Engineer: A phenylalanine lies among charged helical residues at this site on a rosid pentatricopeptide repeat-containing protein. The target sequence is: MGNRVDEAGSLWNMVLHTHSRSISKRLFSRMISLFYHHSMPDKIIEVFADMEELCVRPDENTVKKVTRAFQELGEEEKQKLVLRRYMSKWKYIHFNGE

The starting nanobody is: QVQLQESGGGLVQPGGSLRLSCAASGFLLFLRKMSWVRQAPGKGLEVVSDIDANNDRTYYADSVRGRFTISRDNAKNTLYLQMNSLKPEDTAVYYCAKDPHTLFGSGEYYRGPGTQVTVSS

Predicted starting complex, target first:
């Protein structure tokens, strides 16, 4: 219980974020695709959370998989917040049936 | 560049109420299990309450159950702790904490600088 809060962890996370961004993007996309094809929406969201924490911007296909995962879990509010954050420039196209 | 900033602490009489806020940046707060932890003078860290990423399930330490309520506003990316019926033993520095679960195995919890709550008769 005492190990749930540790100030040293923020420095480590920043180092990982700085040094692994380009490699992390491909790894995150692969992991999300793997869990998507195996119908594991909880795992998709878990990987996405790590991706966002490391400031790795998801591509359009990744965001679609993540929003589908939230939809499968019945998390409409969270689905909308993800869309608002990452797909605002694509919203118009989506609503027009594209 | 995860940042957590607590606010809303202060001095209050026994039986009083306070609402703590934790503004989060650098991540979507609802994607993580979030916690309020406290450290009373001369004591270790105690987890006061958790809120799960899924279905907003909440957990409370026995010492605060029925008196404290954790919640969050996902659109504002802010975590809250409503503290009612405060007792002198609730005196502590209160921290907002993020669950360290990552694929890269950092294993480290992250917390803000904390906010002081003092309950004094």
């Amino acid at each position: 219980m005492g190990n749930r809060v540790d100030e040293a962890g923020s420095l480590w996370n920043m180092v990982l974020h700085t040094h692994s961004r380009s490699i992390s993007k491909r790894l995150f996309s692969r992991m999300i695709s793997l869990f998507y094809h195996h119908s594991m929406p909880d795992k998709i969201i878990e990987v996405f959370a790590d991706m966002e924490e490391l400031c790795v911007r998801p591509d359009e296909n990744t965001v679609k998989k993540v929003t589908r995962a939230f939809q499968e879990l019945g998390e409409e509010e969270k689905q909308k917040l993800v869309l608002r954050r990452y797909m605002s420039k694509w919203k118009y196209i989506h609503f027009n049936g594209e | 560049q995860v940042q957590l900033q607590e606010s809303g602490g202060g001095l209050v009489q026994p039986g009083g109420s306070l609402r703590l806020s934790c503004a989060a940046s650098g991540f979507l707060l609802f994607l993580r299990k979030m916690s309020w932890v406290r450290q009373a003078p001369g004591k270790g860290l105690e987890v006061v309450s958790d809120i799960d990423a899924n279905n907003d399930r909440t957990y409370y330490a026995d010492s605060v159950r029925g008196r404290f309520t954790i919640s969050r506003d996902n659109a504002k990316n802010t975590l809250y702790l409503q503290m009612n019926s405060l007792k002198p033993e609730d005196t502590a520095v209160y921290y907002c904490a993020k669950d360290p679960h990552t694929l890269f195995g950092s294993g480290e919890y992250y917390r803000g600088p904390g906010t002081q709550v003092t309950v004094s008769s």

Analyst: That is the target's F70, numbering each chain sequentially rather than by antibody convention. Every structure and outcome here comes from computation, not from an assay.

Engineer: The first mutant changes the binder's F to N at position 30, T to L at 102, F to L at 104 and E to L at 108. F30, in CDR1, rests against target F70, K78 and L81. In CDR3, T102 grazes target D50, F104 meets target L27, F28 and L54, and E108 has no steady partner. Is binding raised, lowered or preserved?

Analyst: Lowered, in the prediction. No reliable pose emerges. Losing aromatic packing may matter, but the four replacements cannot be separated.

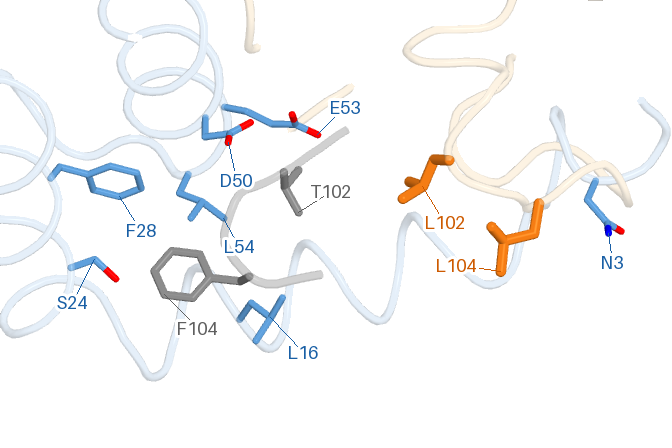
F to L at 104 and T to L at 102 are overlaid on the earlier pose, old side chains gray, new ones orange, and target residues including F28, D50 and L54 blue. Here and below, any dashes link polar atoms that lie close in one sampled model; some don't hold up in repeat predictions, and the text doesn't count them.

Engineer: Y to G at position 109 removes a CDR3 ring that brushes target D6. That would impair recognition. True?

Analyst: Not true; predicted recognition stays steady. The pose shifts and glycine finds no lasting contact, so the ring probably contributes little. The starting design stays.

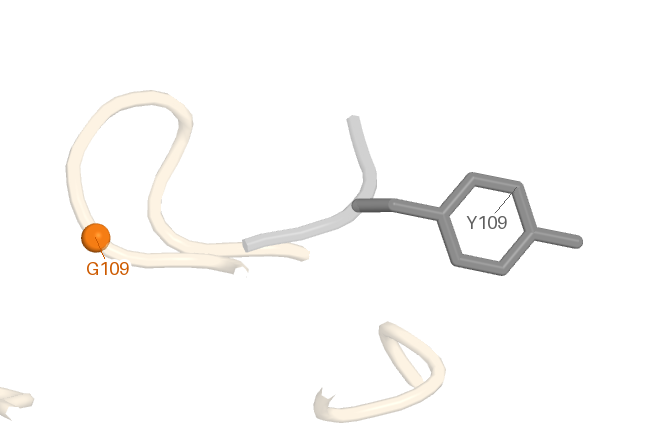
Y to G at 109 appears with the old binder overlaid on the new pose and no target residue nearby.

Engineer: Take F to I at position 27 in CDR1 and D to R at 56 in CDR2. The old residues only skim target E52 and K78, respectively. Is this an improvement?

Analyst: No; modelled binding is neither better nor worse. The pose moves and binder F30 also reaches target V82, but neither new side chain finds a steady partner. Neither is kept.

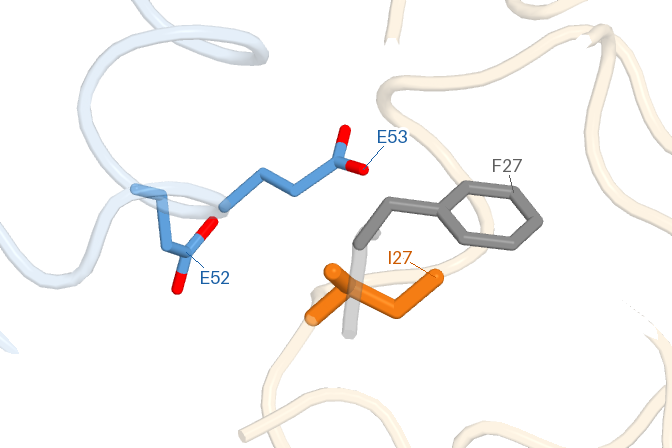
F to I at 27 is shown with target E52 and E53.

Engineer: Does F to Q at position 27, replacing that same glancing contact with target E52, make the association less stable?

Analyst: No, it is predicted to become more stable. In a shifted pose, glutamine lies against target E52 and hydrogen-bonds to its backbone. Its amide offers a donor that phenylalanine and isoleucine side chains lack, which likely explains the gain. This becomes the best design so far.

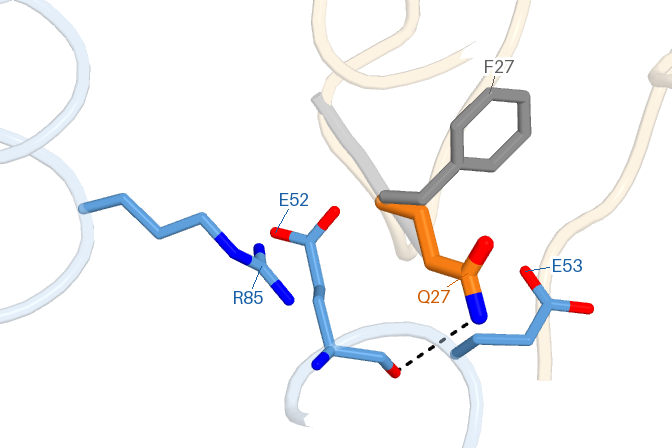
F to Q at 27 is shown near target E52, E53 and R85, with the old binder overlaid on the new pose.

Engineer: Next come L to I at position 31, A to H at 53, N to G at 55 and L to F at 103. L31 sits against target F48, A49 and E52, A53 grazes target K78, N55 has no stable contact, and L103 makes a backbone hydrogen bond to target H17. Is this a downgrade?

Analyst: Yes, a large predicted downgrade, with no dependable pose. Isoleucine's branching near the backbone might fit the hydrophobic patch poorly, though any of the four could be responsible.

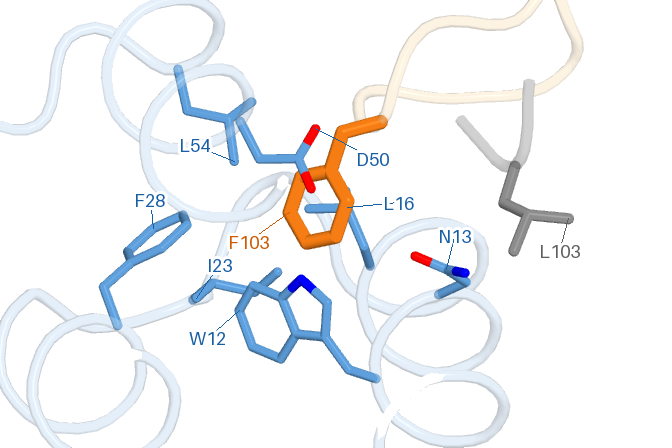
L to F at 103 is overlaid on the earlier pose near target W12, N13 and L16.

Engineer: Consider N to K at position 54 and F to L at 104. Binder N54 has a backbone hydrogen bond to target K78, and F104 now contacts target L16, S20, E53 and L54. Does binding rise, fall or hold?

Analyst: It is predicted to rise, and both replacements carry forward. Lysine settles against target D42, while leucine keeps target L16, E53 and L54. A positive charge near aspartate may help, but neither replacement is tested alone.

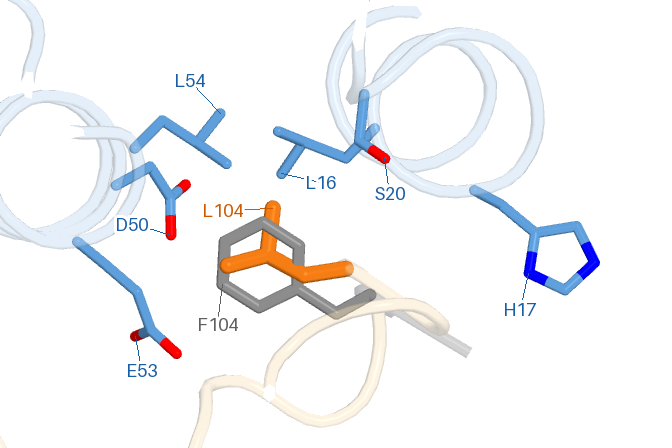
F to L at 104 is shown with target L16, S20, E53 and L54.

Engineer: Binder R32, in CDR1, rests on target A49 and forms salt bridges with D50 and E53. R to N at position 32 would impair recognition. True?

Analyst: True, modelled recognition is impaired. Asparagine scarcely reaches target E53 and is probably too short to cover this patch. A new backbone hydrogen bond from binder A75 to target R84 does not make up the difference.

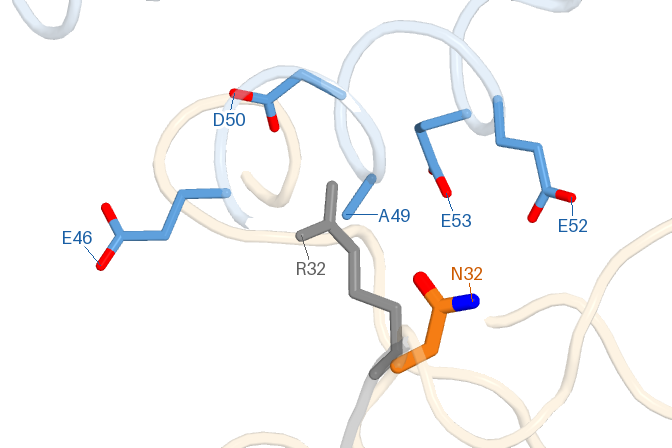
R to N at 32 is shown with target A49, D50 and E53.

Engineer: Is K to H at position 54, replacing the CDR2 lysine beside target D42, an improvement?

Analyst: No, a predicted regression. Histidine hydrogen-bonds to target D42 and makes a backbone bond to K78. However, binder L28, A53 and L103 lose contacts with target E52, K78 and N13, respectively, which may outweigh those gains.

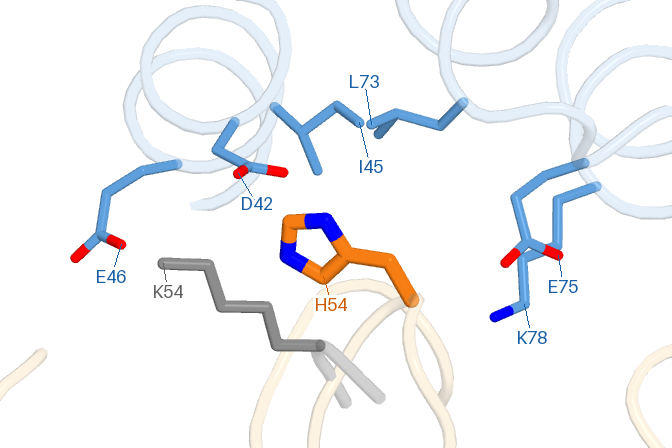
K to H at 54 is shown with target D42, I45 and K78.

Engineer: Now take R to H at position 32, P to N at 100, L to N at 103 and E to D at 108. R32 holds target A49, D50 and E53, and P100 brushes E53. L103 meets target N13 and L16 and bonds backbone to backbone with H17, while E108 has no steady partner. Is the association less stable?

Analyst: No, the computed association becomes more stable, and all four carry forward. H32 lies against target A49 and E53 and hydrogen-bonds to E52. N100 and N103 make only faint contacts, and D108 nothing lasting. Binder H101 and T102 gain hydrogen bonds to target D50 and E53, respectively, although some contacts elsewhere disappear. CDR3 may sit better on the acidic helix, but no single replacement earns the credit.

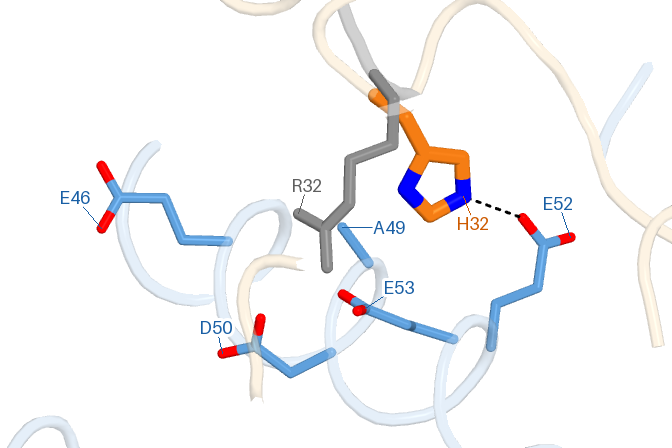
R to H at 32 is shown with target A49, D50, E52 and E53.

Engineer: Binder T102 now hydrogen-bonds to target E53 through side chain and backbone, and touches target L54. Is T to F at position 102 a downgrade from the best design so far?

Analyst: No, essentially a lateral move in the prediction. The ring spreads across target L16, S20, D50, E53 and L54, perhaps offsetting the lost hydrogen bonds and binder K54's lost contact with target D42. Threonine stays.

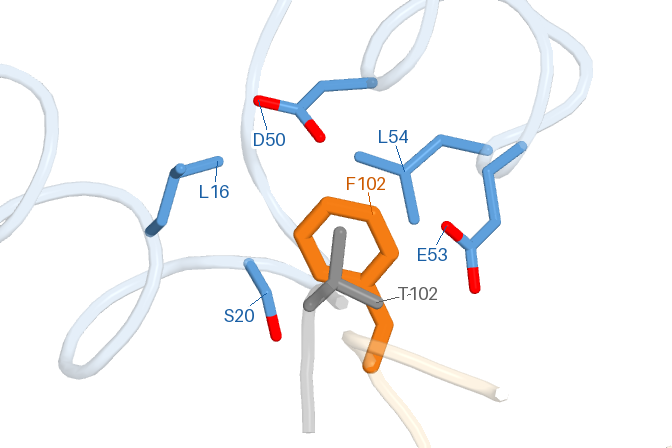
T to F at 102 is shown with target L16, S20, E53 and L54.

Engineer: Binder D56 only skims target K78. Does D to Y at position 56 raise, lower or preserve binding?

Analyst: It lowers predicted binding. Tyrosine gains a hydrogen bond to target K78, so the contacts do not explain the result.

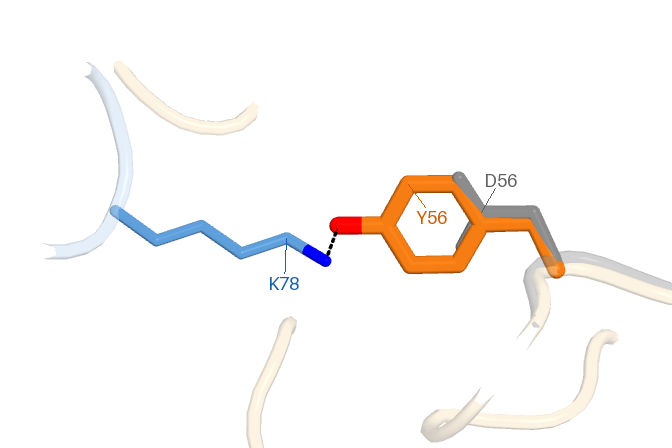
D to Y at 56 is shown with target K78.

Engineer: T to H at position 102 replaces the threonine that engages target E53 and L54. Is it true that recognition would suffer?

Analyst: Not true; it is expected to stay steady. Histidine leans on target L16 instead, and binder A75 gains a backbone hydrogen bond to target R84. The exchange seems roughly even, and threonine stays.

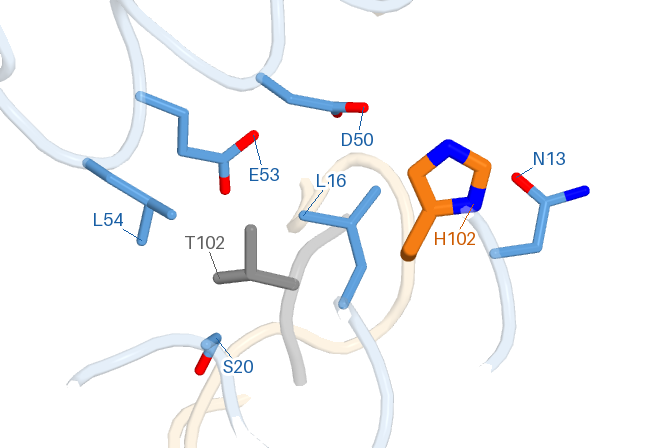
T to H at 102 is shown with target L16, E53 and L54.

Engineer: Take G to K at position 26, D to Y at 56, D to R at 99 and L to V at 104. G26 has a backbone hydrogen bond to target R85, D56 and D99 graze target K78 and E53, respectively, and L104 rests on target H17. Is this mutant an improvement?

Analyst: No, a computed regression. Positions 26, 99 and 104 keep those contacts, and Y56 bonds to target K78. Binder F30 loses target V82, and T102 loses its hydrogen bonds to target E53. Tyrosine 56, unfavorable alone, plausibly contributes.

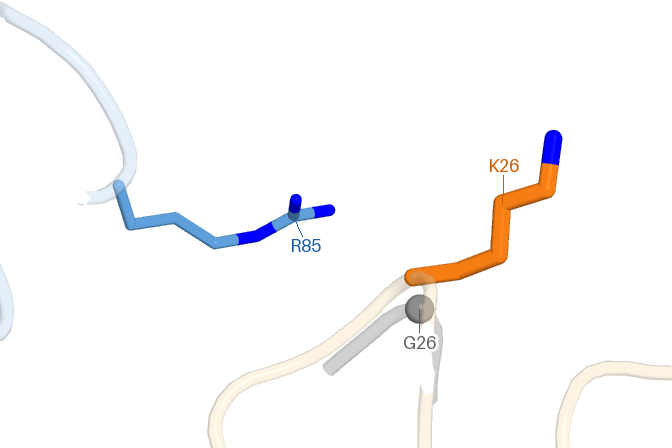
G to K at 26 is shown with target R85.

Engineer: Binder L28 lies against target V82 and R85, with a backbone hydrogen bond to E52. Binder F30 covers target F70, K78, L81 and V82. Do L to R at position 28 and F to L at 30 destabilize the association?

Analyst: Yes, it is predicted to be far less stable, with no trustworthy pose. Arginine may be repelled by target R85, and leucine may underfill the ring's space, but their effects are not separated.

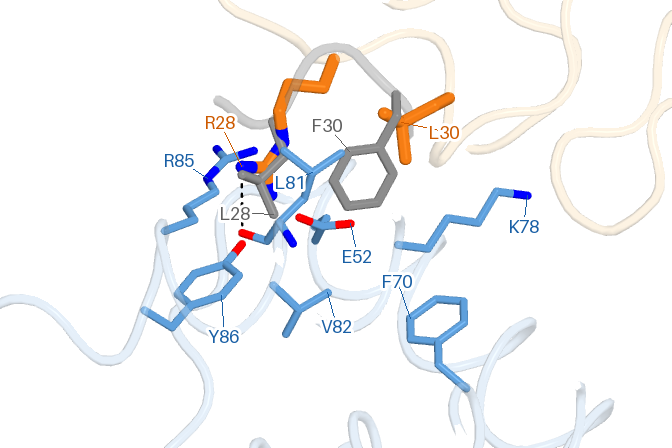
L to R at 28 and F to L at 30 are shown with target F70, V82 and R85.

Engineer: Binder L31 nestles against target F48, A49 and F70. Should L to H at position 31 count as a downgrade?

Analyst: Yes, a large one in the prediction. This replacement alone leaves the binder without a reliable placement. A polar ring probably suits that nonpolar patch poorly.

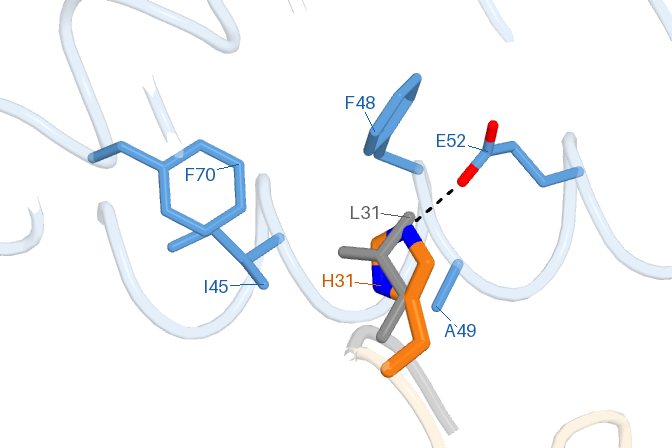
L to H at 31 is shown with target F48, A49 and F70.

Engineer: Consider L to V at position 28, F to M at 30, L to F at 31 and T to V at 102. The three CDR1 residues cover the target surface around F48, F70 and V82, while T102 bonds to target E53. Is binding raised, lowered or preserved?

Analyst: Predicted binding falls sharply, and no convincing pose remains. All the new residues are hydrophobic, suggesting that shape matters too, although valine also removes threonine's hydroxyl.

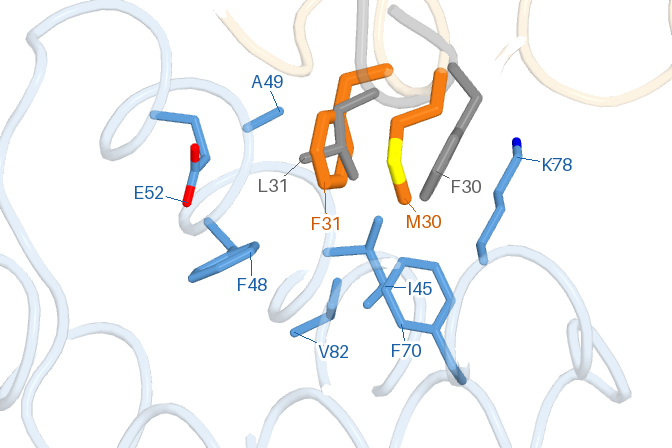
L to F at 31 and F to M at 30 are shown with target F48, F70 and V82.

Engineer: Which design comes out best overall?

Analyst: The one carrying Q27, H32, K54, N100, N103, L104 and D108. Its predicted binding is far better than the start's, with moderate confidence in the interface. Its sequence is: QVQLQESGGGLVQPGGSLRLSCAASGQLLFLHKMSWVRQAPGKGLEVVSDIDAKNDRTYYADSVRGRFTISRDNAKNTLYLQMNSLKPEDTAVYYCAKDNHTNLGSGDYYRGPGTQVTVSS

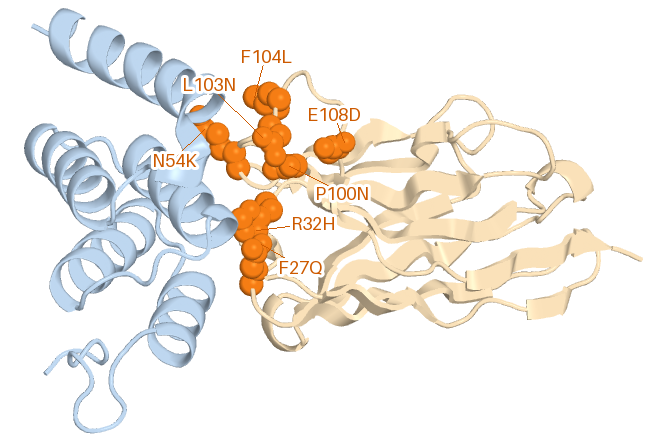
The whole final complex shows the target in pale blue, the binder in pale orange, and side chains differing from the start as orange spheres.

Engineer: What does this target want from a binder?

Analyst: The predictions favor a hydrophobic CDR1 core: L28 against target V82 and R85, F30 against target F70 and L81, and L31 against target F48, A49 and F70. Only L31's importance is shown in isolation.

Around that core, they favor polar partners for the target's acidic helix: Q27 bonding to the backbone of target E52, a residue at 32 that reaches target A49 and E53, and K54 beside target D42. In CDR3, H101 and T102 bond to target D50 and E53, though position 102 also accepts phenylalanine or histidine.

They argue against histidine at binder positions 31 or 54, asparagine at 32, tyrosine at 56, and reshaping several core residues together. An added hydrogen bond does not by itself mean better predicted binding.